# Antibody Fv mutations against a MoaD/ThiS family protein

The target was a MoaD/ThiS family protein from Bacillota: MQVRVKPVSYLKKYLPEGEKVMVKELTAPVTVAELLALCGFPEELQPLVTVNGRRKKLDYRVADGDEILIAPPAAGG

The starting Fv, with heavy (HC) and light (LC) chains each numbered sequentially: VH: QVQLQQPGAELVKPGASVKLSCKASGYTFTDFTMHWVKQRPGRGLEWIGRIFIELDAVKYNEKFKSKATLTVDKPSSTAYMQLSSLTSEDSAVYYCARDLRGFPPSMAYWGQGTTLTVSS VL: QAVVTQESALTTSPGETVTLTCRSSTGAVTIANLANWVQEKPDHLFTGLIGGTTNRFPGVPARFSGSLIGDKAALTITGAQTEDEAIYFCALQYRYTPVFGGGTKLTVL

All structures, and every verdict on whether binding rose, fell or held, came from computation rather than measurement.

## Step 1: HC F52L / LC A32G

HC F52L / LC A32G came out level with the starting design in the prediction. In CDR-H2, F52 had rested against target Y14 and P42, whereas leucine reached only P42. LC G32 gave up a faint touch on target E34. HC G102 traded its hydrogen bond with target Y14 for one to K24, and CDR-H3 gained packing on target P16 and C39, perhaps offsetting the losses. The starting design remained the incumbent.

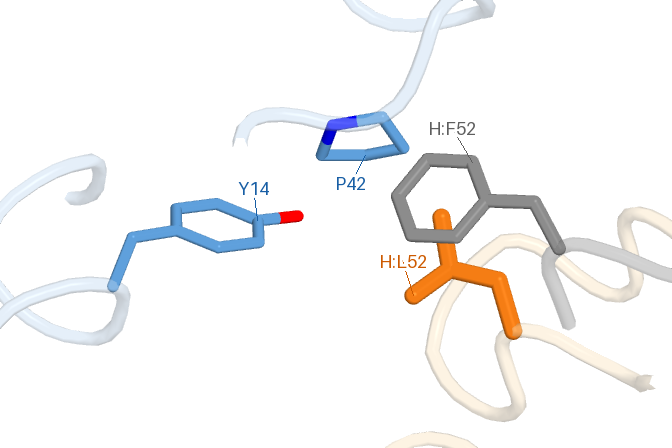
HC F52L beside target Y14 and P42, with the old side chain gray, the new one orange and target residues blue. Dashes in these pictures mark polar contacts in a single prediction; only those that persist from model to model count as bonds in the text.

## Step 2: HC R50Y/G102V / LC L34K

The prediction put HC R50Y/G102V / LC L34K far behind, and it was dropped. Previously, HC R50 had formed a salt bridge with target E44, HC G102 a backbone hydrogen bond with target Y14, and LC L34 a hydrophobic contact with target L38. The variant had no reliable pose. Valine may have crowded the CDR-H3 backbone, and lysine would have put a charge beside a nonpolar residue.

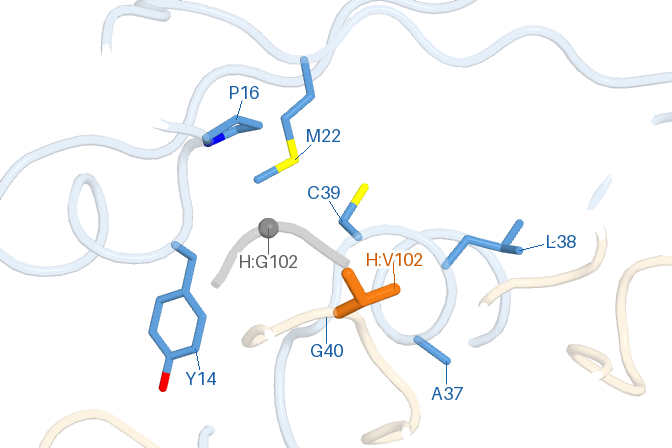
HC G102V laid onto the incumbent's pose, near target Y14, P16, M22 and A37 to G40.

## Step 3: HC R50Y/P104A / LC L34A

HC R50Y/P104A / LC L34A roughly tied in the prediction, leaving the incumbent in place. HC Y50 lost the salt bridge and only grazed target E43 and E44, while LC A34 scarcely reached target L38. HC A104 kept the packing on L38 and added a backbone hydrogen bond to it, plausibly through the amide hydrogen that proline lacks. Further contacts appeared with target K24, L26 and P42. Since R50Y was tolerated here, the other mutations became the likelier culprits in step 2.

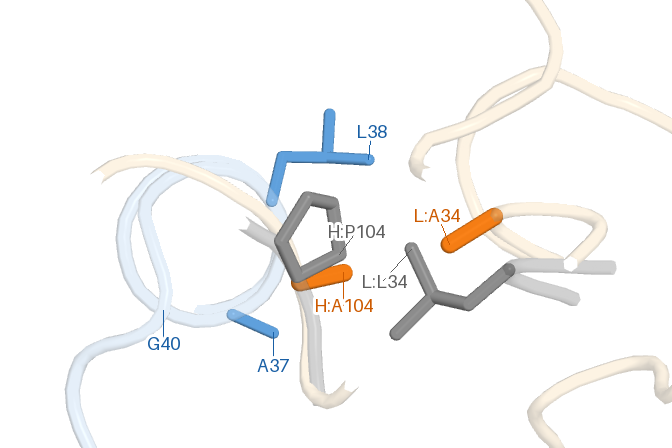
HC P104A and LC L34A with target A37, L38 and G40.

## Step 4: HC L55I/R101Y/P105G

With HC L55I/R101Y/P105G, the design fell behind in the prediction and was set aside. L55 had lain against target E44, and P105 had brushed target A37 and G40. R101, in CDR-H3, had packed on target K13 and hydrogen-bonded to its backbone. No trustworthy pose emerged. Tyrosine may have failed to reproduce arginine's reach, or glycine may have loosened the loop.

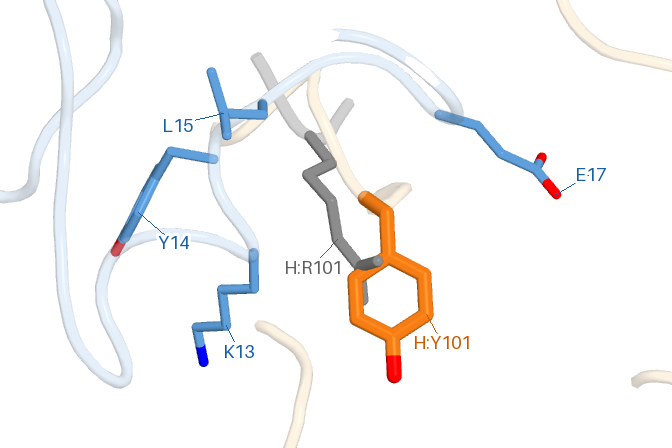
HC R101Y near target K13, Y14, L15 and E17.

## Step 5: HC G102V / LC I31W

HC G102V / LC I31W trailed the incumbent in the prediction and was not kept. Both mutations added bulk at close contacts, HC G102 having bonded to the backbone of target Y14 and LC I31 having leaned on target L38. The new pose was uncertain. A repeated setback with G102V suggested little room there, although tryptophan could also have been responsible.

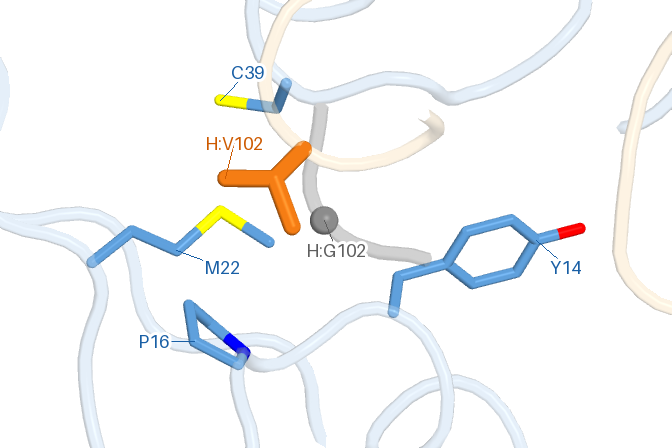
HC G102V among target Y14, P16, M22 and C39.

## Step 6: HC R50F/K59S / LC L34I

HC R50F/K59S / LC L34I came out far behind in the prediction and was discarded. It removed the positive charges that had paired HC R50 with target E44 and HC K59 with target E43, and reshaped the LC side chain against target L38. The complex could not be modelled with confidence. Leaving this acidic target loop without its countercharges was a plausible cause.

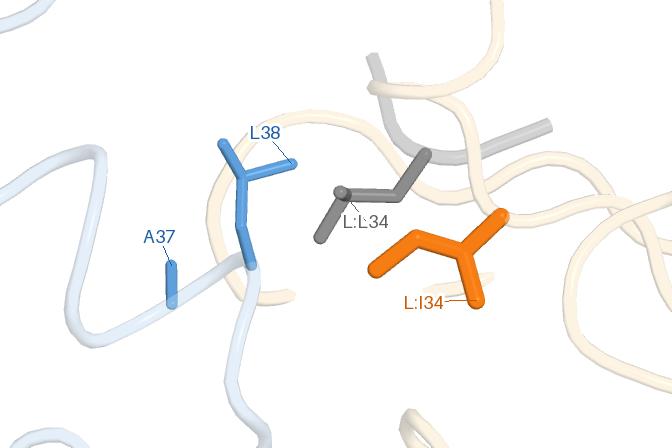
LC L34I next to target A37 and L38.

## Step 7: HC K59N/R101E

A large predicted deficit followed HC K59N/R101E, so the incumbent stood. Neutral asparagine could not replace the salt bridge from K59 to target E43. Glutamate lacks the side-chain donors of R101, which had bonded to the backbone of target K13. Either loss might have mattered, but no dependable pose was available to distinguish them.

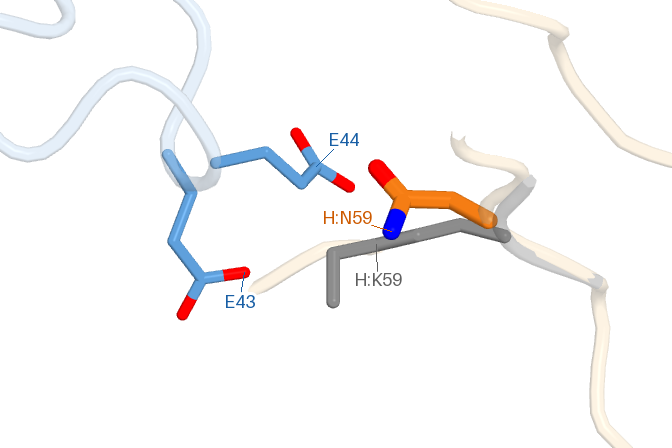
HC K59N laid onto the incumbent's pose, beside target E43 and E44.

## Step 8: HC D31P/F52G/K59Y

HC D31P/F52G/K59Y landed far behind in the prediction and was abandoned. It took away the salt bridges from D31 to target K13 and from K59 to target E43, along with the ring that had covered target Y14 and P42. The variant's placement was unresolved, and the combined losses may simply have left too little anchoring.

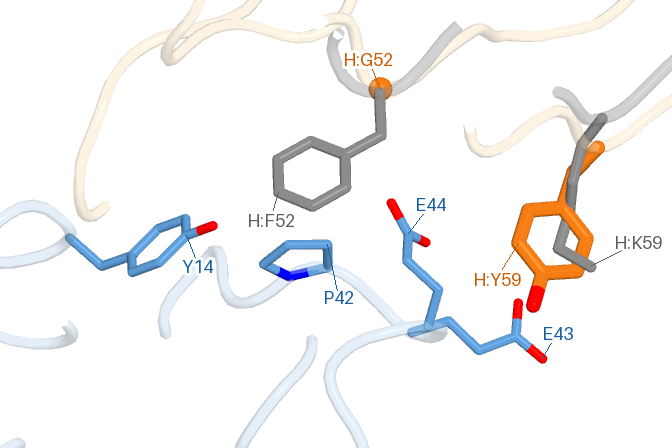
HC K59Y and F52G with target Y14, P42, E43 and E44.

## Step 9: HC D31Y / LC Q93N

HC D31Y / LC Q93N came out ahead in the prediction and became the incumbent. In CDR-H1, the salt bridge to target K13 gave way to tyrosine packing, a reasonable match for lysine's long aliphatic stem. The backbones of HC G102 and F103 gained hydrogen bonds to target K24 and G40, respectively. LC position 93 had no lasting target contact before or after, making D31Y the more direct explanation, though an indirect contribution from Q93N remained possible.

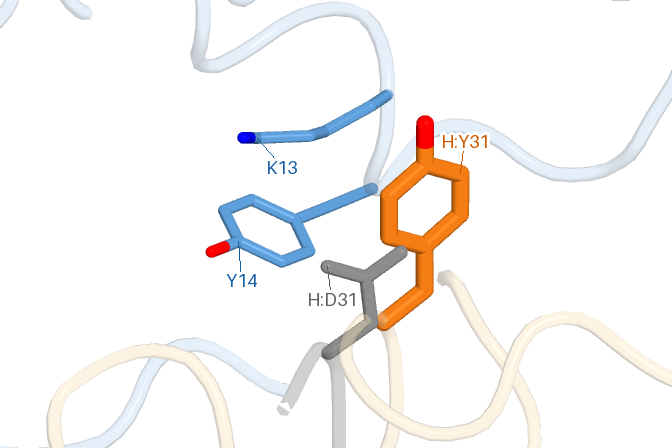
HC D31Y alongside target K13 and Y14.

## Step 10: HC R50N/G102K

The prediction left HC R50N/G102K far behind the new incumbent, which was retained. Asparagine removed the charge facing target E44. Lysine added a long, positive side chain where the G102 backbone had bonded to target K24, itself positive. Crowding or repulsion seemed plausible, but the pose was too uncertain to show either.

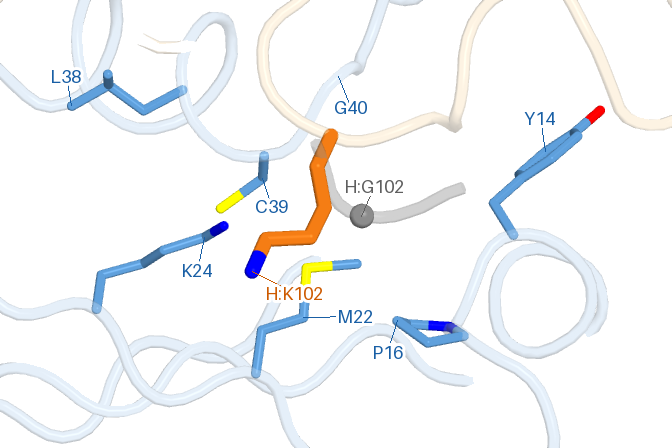
HC G102K laid onto the incumbent's pose, near target Y14, P16, M22, K24 and L38 to G40.

## Step 11: HC F52V/F103L / LC L34Y

HC F52V/F103L / LC L34Y moved ahead in the prediction and took over as incumbent. HC V52 kept target P42 but lost Y14, and HC L103 preserved the backbone bond with target G40. In CDR-L1, where leucine had met only target L38, tyrosine covered A37 too and hydrogen-bonded to the backbone of target E34. HC E54 gained packing on target K13, as did LC I31 on target L26 and V30. Tyrosine's ring and hydroxyl appeared well suited to this helix, although its contribution was not isolated.

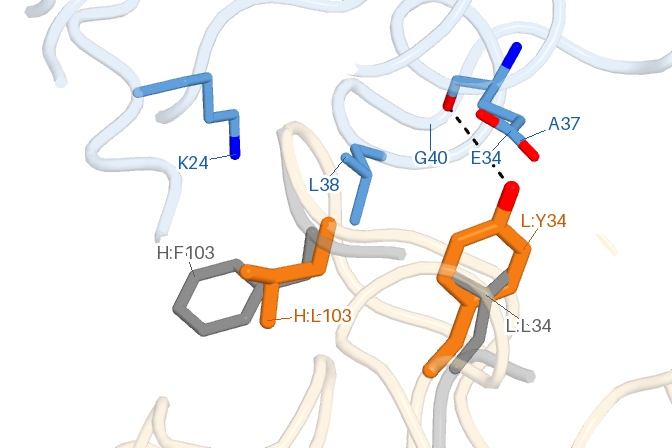
HC F103L and LC L34Y with target K24, E34, A37, L38 and G40.

## Step 12: HC T33Y/L103M

HC T33Y/L103M came out behind in the prediction and was not adopted. T33, in CDR-H1, had made no persistent target contact, whereas tyrosine reached target P42 and hydrogen-bonded to the backbone of G40. M103 retained leucine's backbone bond with target G40. These contacts did not explain the decline.

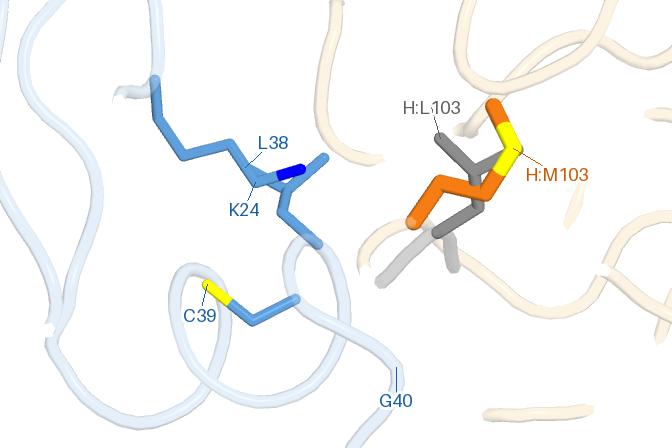
HC L103M near target K24, L38, C39 and G40.

## Step 13: HC T33Y/L103M / LC R95K

HC T33Y/L103M / LC R95K also lagged in the prediction, and the incumbent held. HC Y33 again added contacts with target G40 and P42, and HC M103 kept its backbone bond. Neither arginine nor lysine at LC 95 steadily engaged the target, and this conservative swap did not rescue the pair.

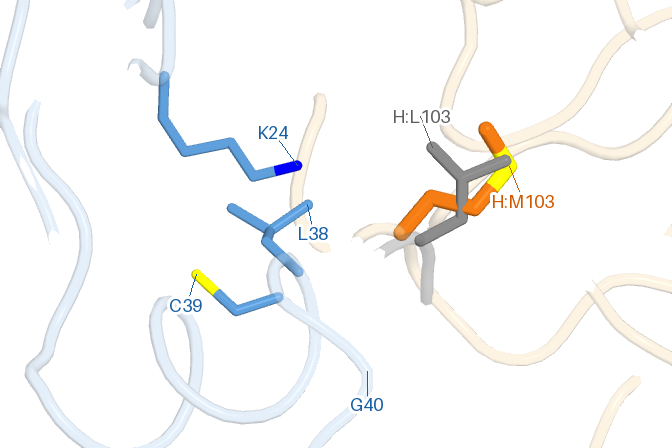
HC L103M with target K24 and L38 to G40.

## Step 14: HC D99S/L103M / LC A32L

The prediction placed HC D99S/L103M / LC A32L ahead, making it the incumbent. LC A32 had by then been resting on target E34, and leucine extended that contact to L38, plausibly burying more of the helix. HC M103 lost the bond to target G40 and only skimmed its surroundings, while LC I31 lost target V30. HC position 99 had no stable target contact with either residue, so any effect was probably indirect. The presence of L103M here pointed to T33Y as the likelier liability in steps 12 and 13.

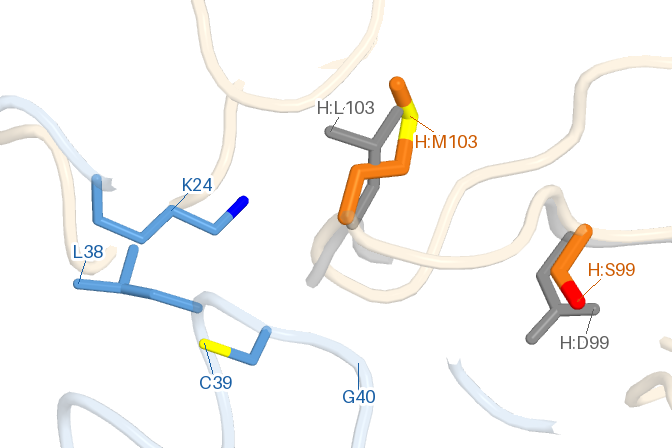
HC L103M and D99S, shown with target K24, L38, C39 and G40.

## Step 15: HC P105Y / LC L32A

HC P105Y / LC L32A dropped far behind in the prediction and was rejected. A bulky ring replaced a proline that had only just reached target A37, and alanine shortened the side chain lying on target E34 and L38. No convincing pose remained. Earlier incumbents had accommodated LC A32, so crowding or a reshaped CDR-H3 from P105Y seemed the likelier main cause.

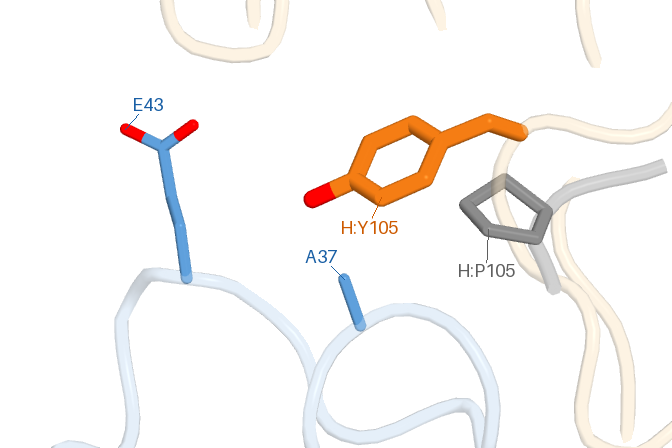
HC P105Y with target A37 and E43.

## The resulting design

The best design, from step 14, carried HC D31Y/F52V/D99S/F103M and LC A32L/L34Y/Q93N. It came out far ahead of the start in the prediction, with a confidently modelled interface.

Its sequence: VH: QVQLQQPGAELVKPGASVKLSCKASGYTFTYFTMHWVKQRPGRGLEWIGRIVIELDAVKYNEKFKSKATLTVDKPSSTAYMQLSSLTSEDSAVYYCARSLRGMPPSMAYWGQGTTLTVSS VL: QAVVTQESALTTSPGETVTLTCRSSTGAVTILNYANWVQEKPDHLFTGLIGGTTNRFPGVPARFSGSLIGDKAALTITGAQTEDEAIYFCALNYRYTPVFGGGTKLTVL

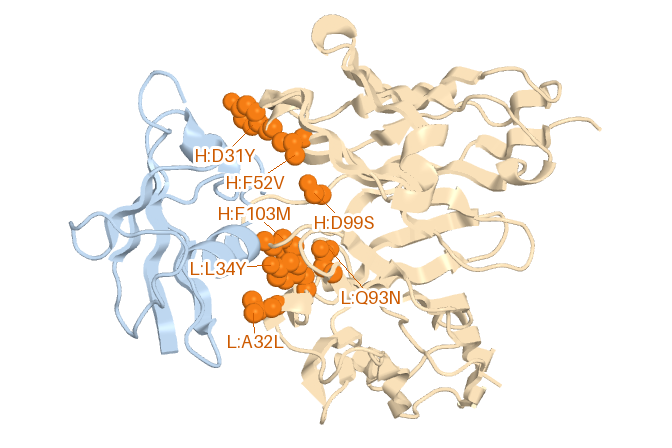
The whole final complex, with the target pale blue, the binder pale orange and side chains differing from the start as orange spheres.

## What the target wants

The predictions favored broad packing on the target helix bearing E34, A37 and L38, supplied by LC L32, LC Y34 and HC P104, with LC I31 on nearby target L26. Around target K13 to L15, they favored an aromatic HC Y31, an acidic HC E54 and the hydrogen-bonding HC R101. Glycine at HC 102 let the backbone bond to target Y14 and K24.

At the target's P42 to E44 loop, the preferred design offered a modest hydrophobic residue at HC 52, packing from HC A57 and LC Y96, and positive charges at HC 50 and 59. R50 proved replaceable in one combination, whereas every variant lacking K59 fell far behind.

The predictions argued against enlarging HC G102, replacing HC K59, R101 or P105, and placing tyrosine at HC 33 despite its extra contacts. These cautions remained inferences, because each mutation was tested in company with others.